The target is a winged helix-turn-helix transcriptional regulator from Haloarculaceae.

Target sequence: MSVKQSSISSEWSYENIISLFRKSDEPVLTAPEVADVFGVSTQAANYRLKNLIDRGELKRKQVGGAAVVYWIPRT

Starting antibody Fv, numbered sequentially along each chain: VH: EVQLQQSGVELVRAGSSVKMSCKASGYTFTDSTINWVKQRPGQGLEWIGYNDLDTGEIAYNEKFKGKTTLTVDKSSSTAYMQLRSLTSEDSAVYFCARTYNLGEVFGMDYWGQGTTLTVSS VL: DIQMTQIPSSLSASLGDRVSISCRASQDVKGLLNWYQQKPDGTIKLLIYFADKLHSGVPSRFSGSGSGTDYSLTISNLEQEDIATYFCQQLKSDPFTFGGGTKLEIK

All structures and binding outcomes here come from computed models of the complex, not from measurements.

The first candidate combines T99I/F106Q in VH CDR-H3 and underperforms the starting design in silico. VH F106 lies against target Q43, A44 and Y47, whereas glutamine reaches only Y47. VH I99 also settles against Y47, while backbone hydrogen bonds from VH E104 and VL L91 to the target disappear. Losing an aromatic ring across this target helix is a plausible cost, but the two substitutions cannot be judged separately.

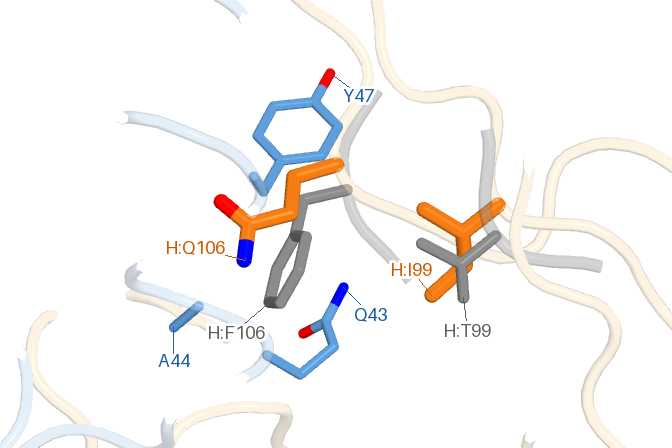
VH T99I/F106Q, with old side chains in gray, new ones in orange, and target Q43, A44 and Y47 in blue. Dashes in these pictures mark polar contacts in a single prediction; a bond that most other predictions lack is treated as absent in the text.

VL D94S, in CDR-L3, is predicted to impair binding, so the starting design remains the incumbent. The aspartate only grazes target S41, and serine makes no lasting contact. Elsewhere, VH E57 loses its hydrogen bond to target N46, and VL L32 trades target W12 for A44. The local contacts explain little of this result.

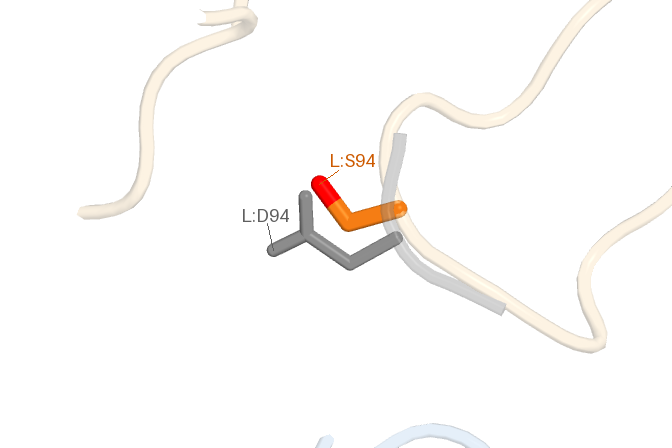
VL D94S, with no target residue near enough to be drawn.

Pairing VH T55N in CDR-H2 with VL P95S in CDR-L3 gives a candidate that outperforms the incumbent in silico, and both substitutions are carried forward. VH N55 keeps the backbone hydrogen bond to target Q62 but gives up threonine's contact with V68. VL position 95 has no steady contact before or after. Its neighbor VL D94, however, now rests on target S41 and hydrogen-bonds to the backbone of T42. Removing the proline may let the loop place that aspartate better, though neither substitution is tested alone.

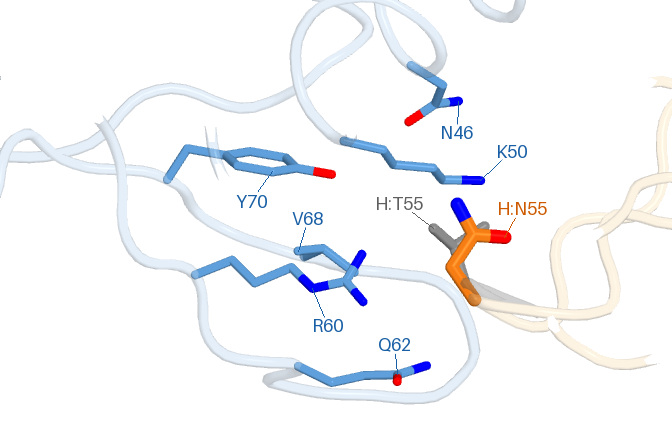
VH T55N beside target N46, K50, R60, Q62, V68 and Y70.

VL L91R/D94Y, in CDR-L3, underperforms the new incumbent by a wide margin in silico. VL R91 retains the backbone hydrogen bond to target S41 and adds a bond to Q43. VL Y94 still lies against target S41, but bonds to the backbone of Q43 in place of T42. The extra hydrogen bond is a poor guide here: two large side chains may be hard to fit around the start of the target helix, although the contacts do not show which is responsible.

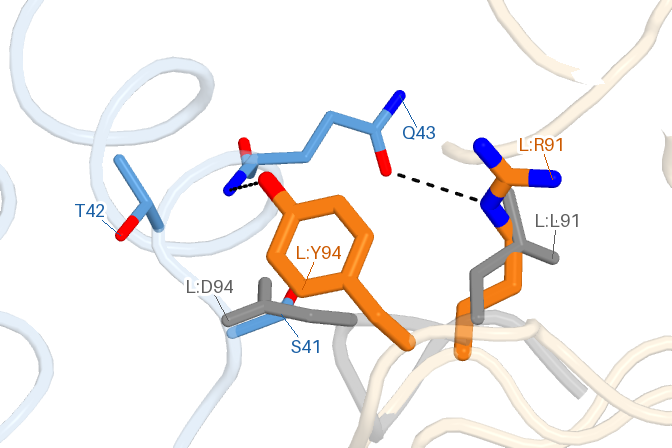
VL L91R/D94Y with target S41, T42 and Q43.

VL D94S, tried on the current incumbent, is predicted to impair binding severely. Serine only brushes target S41 and loses the aspartate's hydrogen bond to the T42 backbone. Exposed backbone NH groups at the start of a helix are good partners for a carboxylate, and serine is shorter and uncharged. The same substitution probably costs more now because the aspartate has acquired a role it lacked in the starting design.

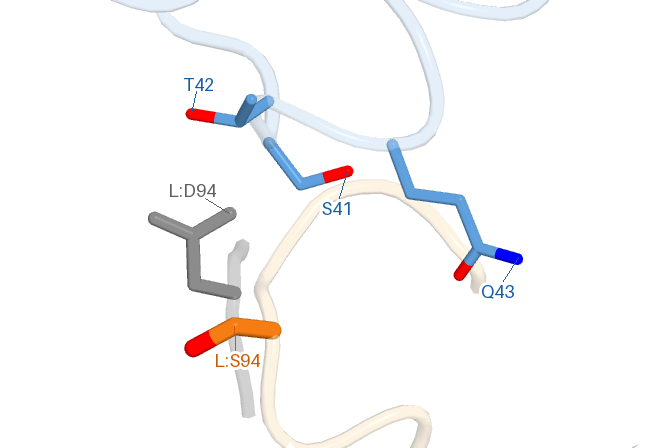
VL D94S near target S41, T42 and Q43.

One position earlier in the loop, VL S93Y underperforms in silico. Serine and tyrosine both make only glancing contact with target S41, so the ring adds little directly. VL F96 gains contact with target S41, but VL D94 stops resting on it, VL K30 leaves target G39, and VL L32 leaves target A44. The added bulk seems to disturb nearby residues.

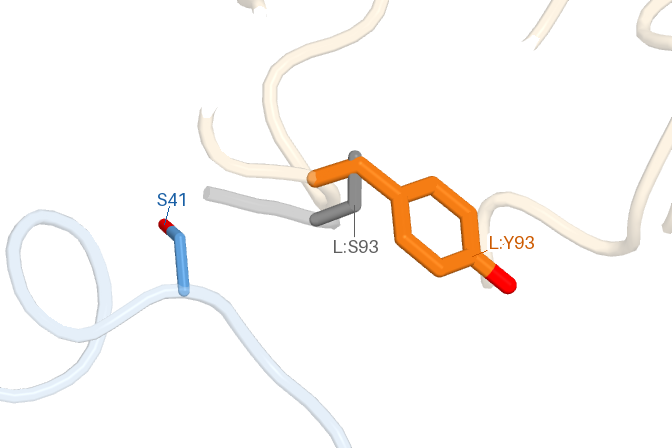
VL S93Y and target S41.

VL K92V, also in CDR-L3, is predicted to improve binding and joins the incumbent. The main-chain hydrogen bond with target S41 survives, and valine adds a contact with target V40. A compact nonpolar side chain likely suits that hydrophobic neighbor better than a flexible, charged lysine. VL F96 also regains target S41, while VL L32 loses target A44.

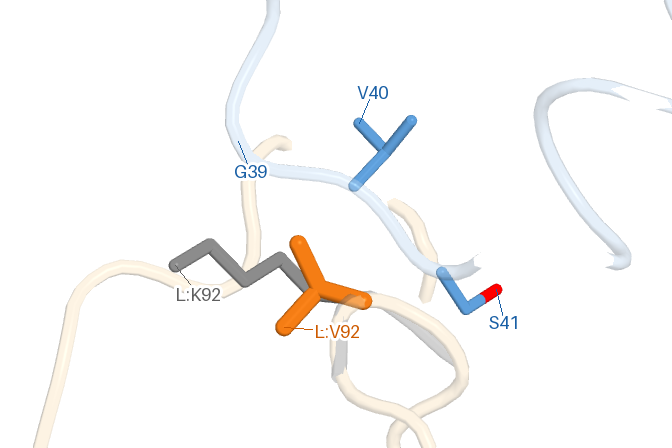
VL K92V alongside target G39, V40 and S41.

With VH Y50W in CDR-H2, the candidate underperforms the incumbent in silico. Either ring sits against target Q43, and VH E57 even gains a contact with target A66. These contacts do not account for the decline, though the larger indole may fit less comfortably.

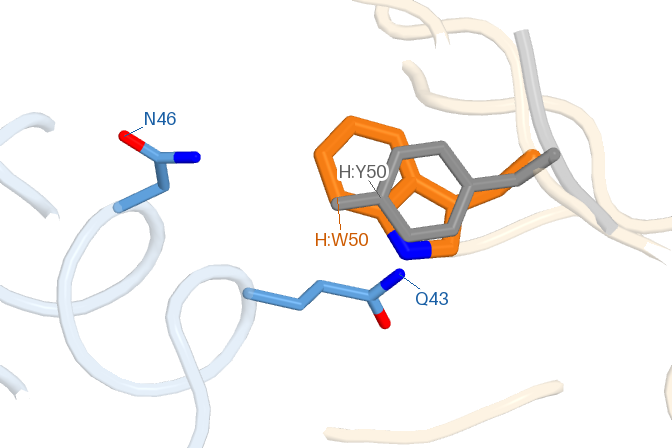
VH Y50W with target Q43 and N46.

VL F96Y, in CDR-L3, leaves predicted binding about the same and is not retained. Phenylalanine rests against target S41 and Q43, while tyrosine only skims them. Meanwhile VL L32 recovers target A44 and VL D94 gains a hydrogen bond to target T42, so the gains and losses may cancel.

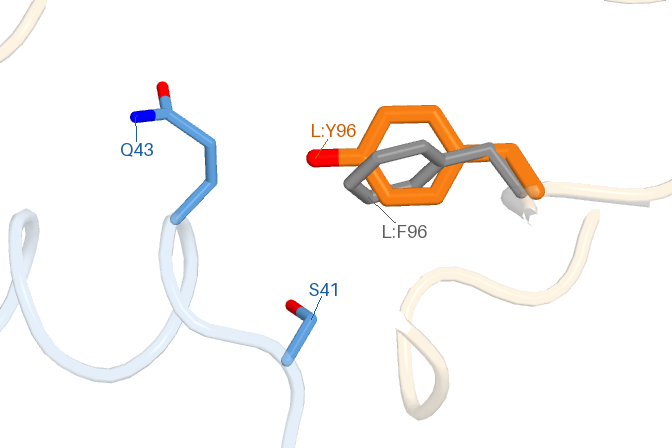
VL F96Y beside target S41 and Q43.

The candidate carrying VH N101L in CDR-H3 outperforms the incumbent in silico and replaces it. Before the substitution, the asparagine hydrogen-bonds to target Q43 and touches Y47. Leucine gives up that bond but lies against both Y47 and K50, keeping the backbone hydrogen bond to target N51. An aromatic ring and the hydrocarbon stem of a lysine offer a largely nonpolar surface, which probably favors leucine. Changes in CDR-H1 may contribute too: VH D31 forms a salt bridge with target K50, and VH T33 meets target Q43.

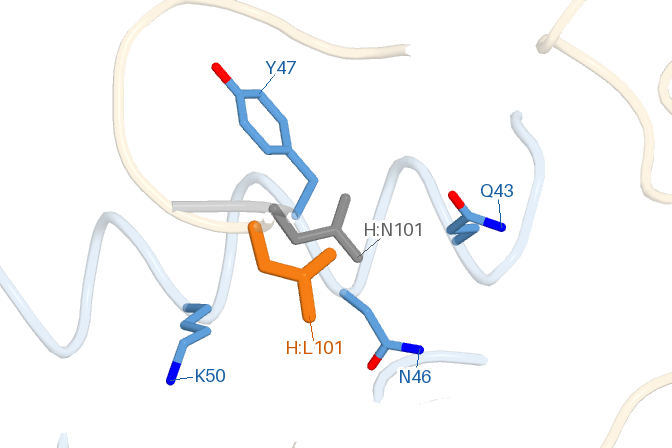
VH N101L among target Q43, N46, Y47 and K50.

Repeated in this background, VL F96Y is again neutral in silico, and the phenylalanine stays. Tyrosine once more loosens the contact with target S41 and Q43. Target Q43 gains a hydrogen bond from VH D52 but loses its contacts with VH T33 and T99, apparently a roughly even exchange.

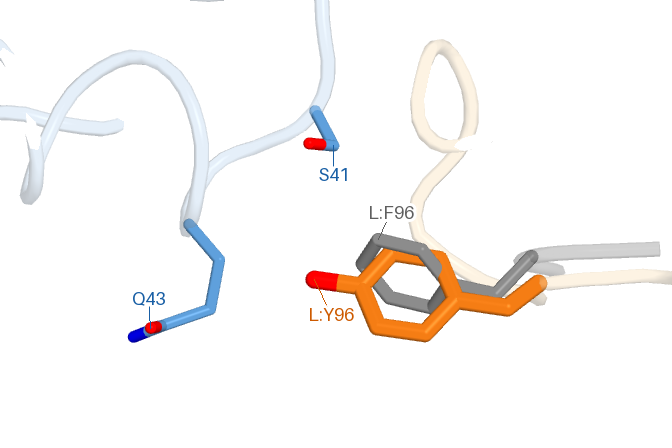
VL F96Y with target S41 and Q43.

VH L101P is predicted to impair binding sharply. Proline preserves leucine's contacts with target Y47 and K50 and the backbone bond to N51, so its immediate partners do not explain the drop. Target K50 switches its salt bridge from VH D31 to VH D52, and VH T33 leaves target Q43. Proline restricts the backbone and lacks an amide hydrogen, so it may strain CDR-H3 even while touching the same residues.

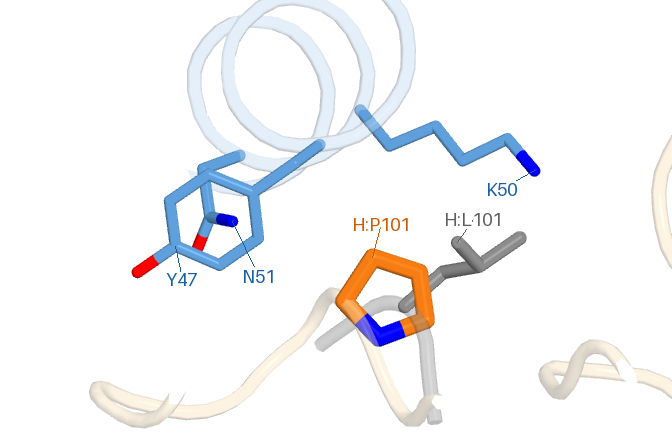
VH L101P next to target Y47, K50 and N51.

VH Y50E makes little difference to predicted binding and is set aside. Glutamate scarcely reaches target Q43, which also loses VH T33 and T99. New hydrogen bonds may compensate, linking VH E57 to target N46, the VH V105 backbone to target Y47, and the VL D94 backbone to target Q43. Taken with the tryptophan result, this suggests that VH position 50 tolerates losing its ring better than enlarging it.

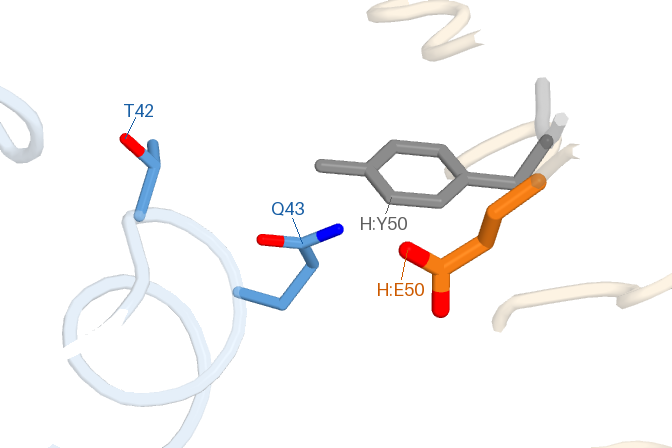
VH Y50E near target T42 and Q43.

In CDR-L1, VL K30I performs on a par with the incumbent in silico and is not adopted. Lysine contacts target G39, whereas isoleucine lies against target S9 and forms a main-chain hydrogen bond with it. Other VL residues pick up target S7 and I8, but VL F50 loses target Y47. Engaging the target's N-terminal segment thus brings no clear predicted benefit.

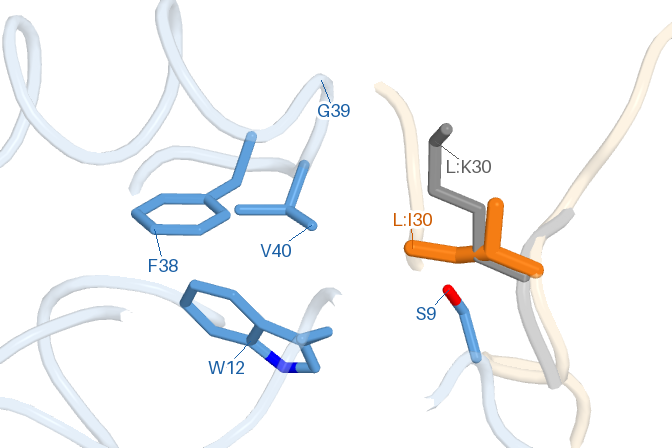
VL K30I with target S9, W12, F38, G39 and V40.

VL D94Y on its own underperforms in silico. Tyrosine lies against target T42 and bonds to the Q43 backbone, replacing the aspartate's contacts with S41 and the T42 backbone. VH T33 and T99 also lose their hold on target Q43. Since both a smaller and a larger neutral residue fare worse, aspartate's charge and reach probably suit this site.

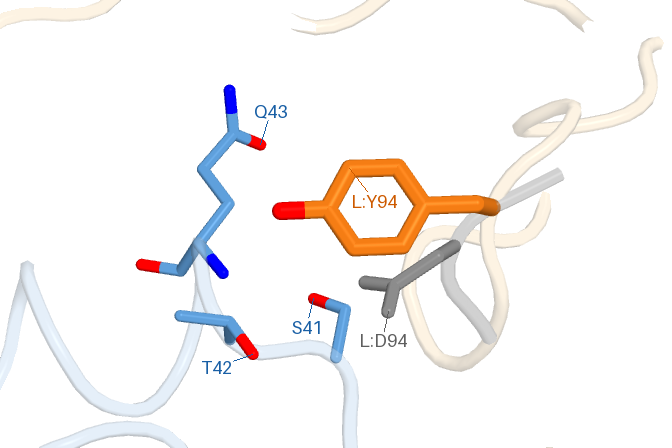
VL D94Y beside target S41, T42 and Q43.

The best design overall carries VH T55N/N101L and VL K92V/P95S. It far outperforms the starting design in silico, and its interface is predicted with confidence.

Final sequence: VH: EVQLQQSGVELVRAGSSVKMSCKASGYTFTDSTINWVKQRPGQGLEWIGYNDLDNGEIAYNEKFKGKTTLTVDKSSSTAYMQLRSLTSEDSAVYFCARTYLLGEVFGMDYWGQGTTLTVSS VL: DIQMTQIPSSLSASLGDRVSISCRASQDVKGLLNWYQQKPDGTIKLLIYFADKLHSGVPSRFSGSGSGTDYSLTISNLEQEDIATYFCQQLVSDSFTFGGGTKLEIK

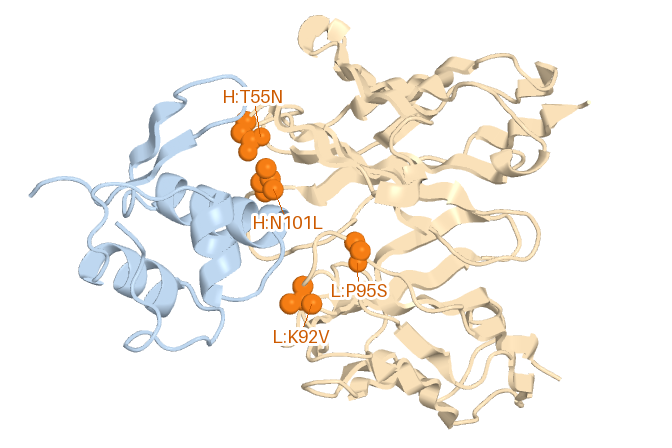
The final complex, with the target in pale blue, the binder in pale orange, and side chains that differ from the start as orange spheres.

The predictions favor a binder that covers the target helix from T42 to D54 and grips the loop just before it. Along the helix, they favor nonpolar CDR-H3 side chains: VH L101 against target Y47 and K50, accompanied by VH L102 and the ring of VH F106, though those two are never varied alone. Acidic VH D31 and D54 pair with target K50 in the model, and VH D54 also with target R60. At the preceding loop and helix start, the preferences are a compact hydrophobic residue at VL 92 for target V40 and an aspartate at VL 94 for the target T42 backbone, possibly helped by serine at VL 95. Binder backbone hydrogen bonds to target S41, Y47, N51 and Q62 complete the modelled interface.

The predictions argue against proline at VH 101, tryptophan at VH 50, tyrosine at VL 93, and serine or tyrosine at VL 94, as well as the combinations VH T99I/F106Q and VL L91R/D94Y. VH Y50E, VL F96Y and VL K30I appear tolerated but offer no predicted gain.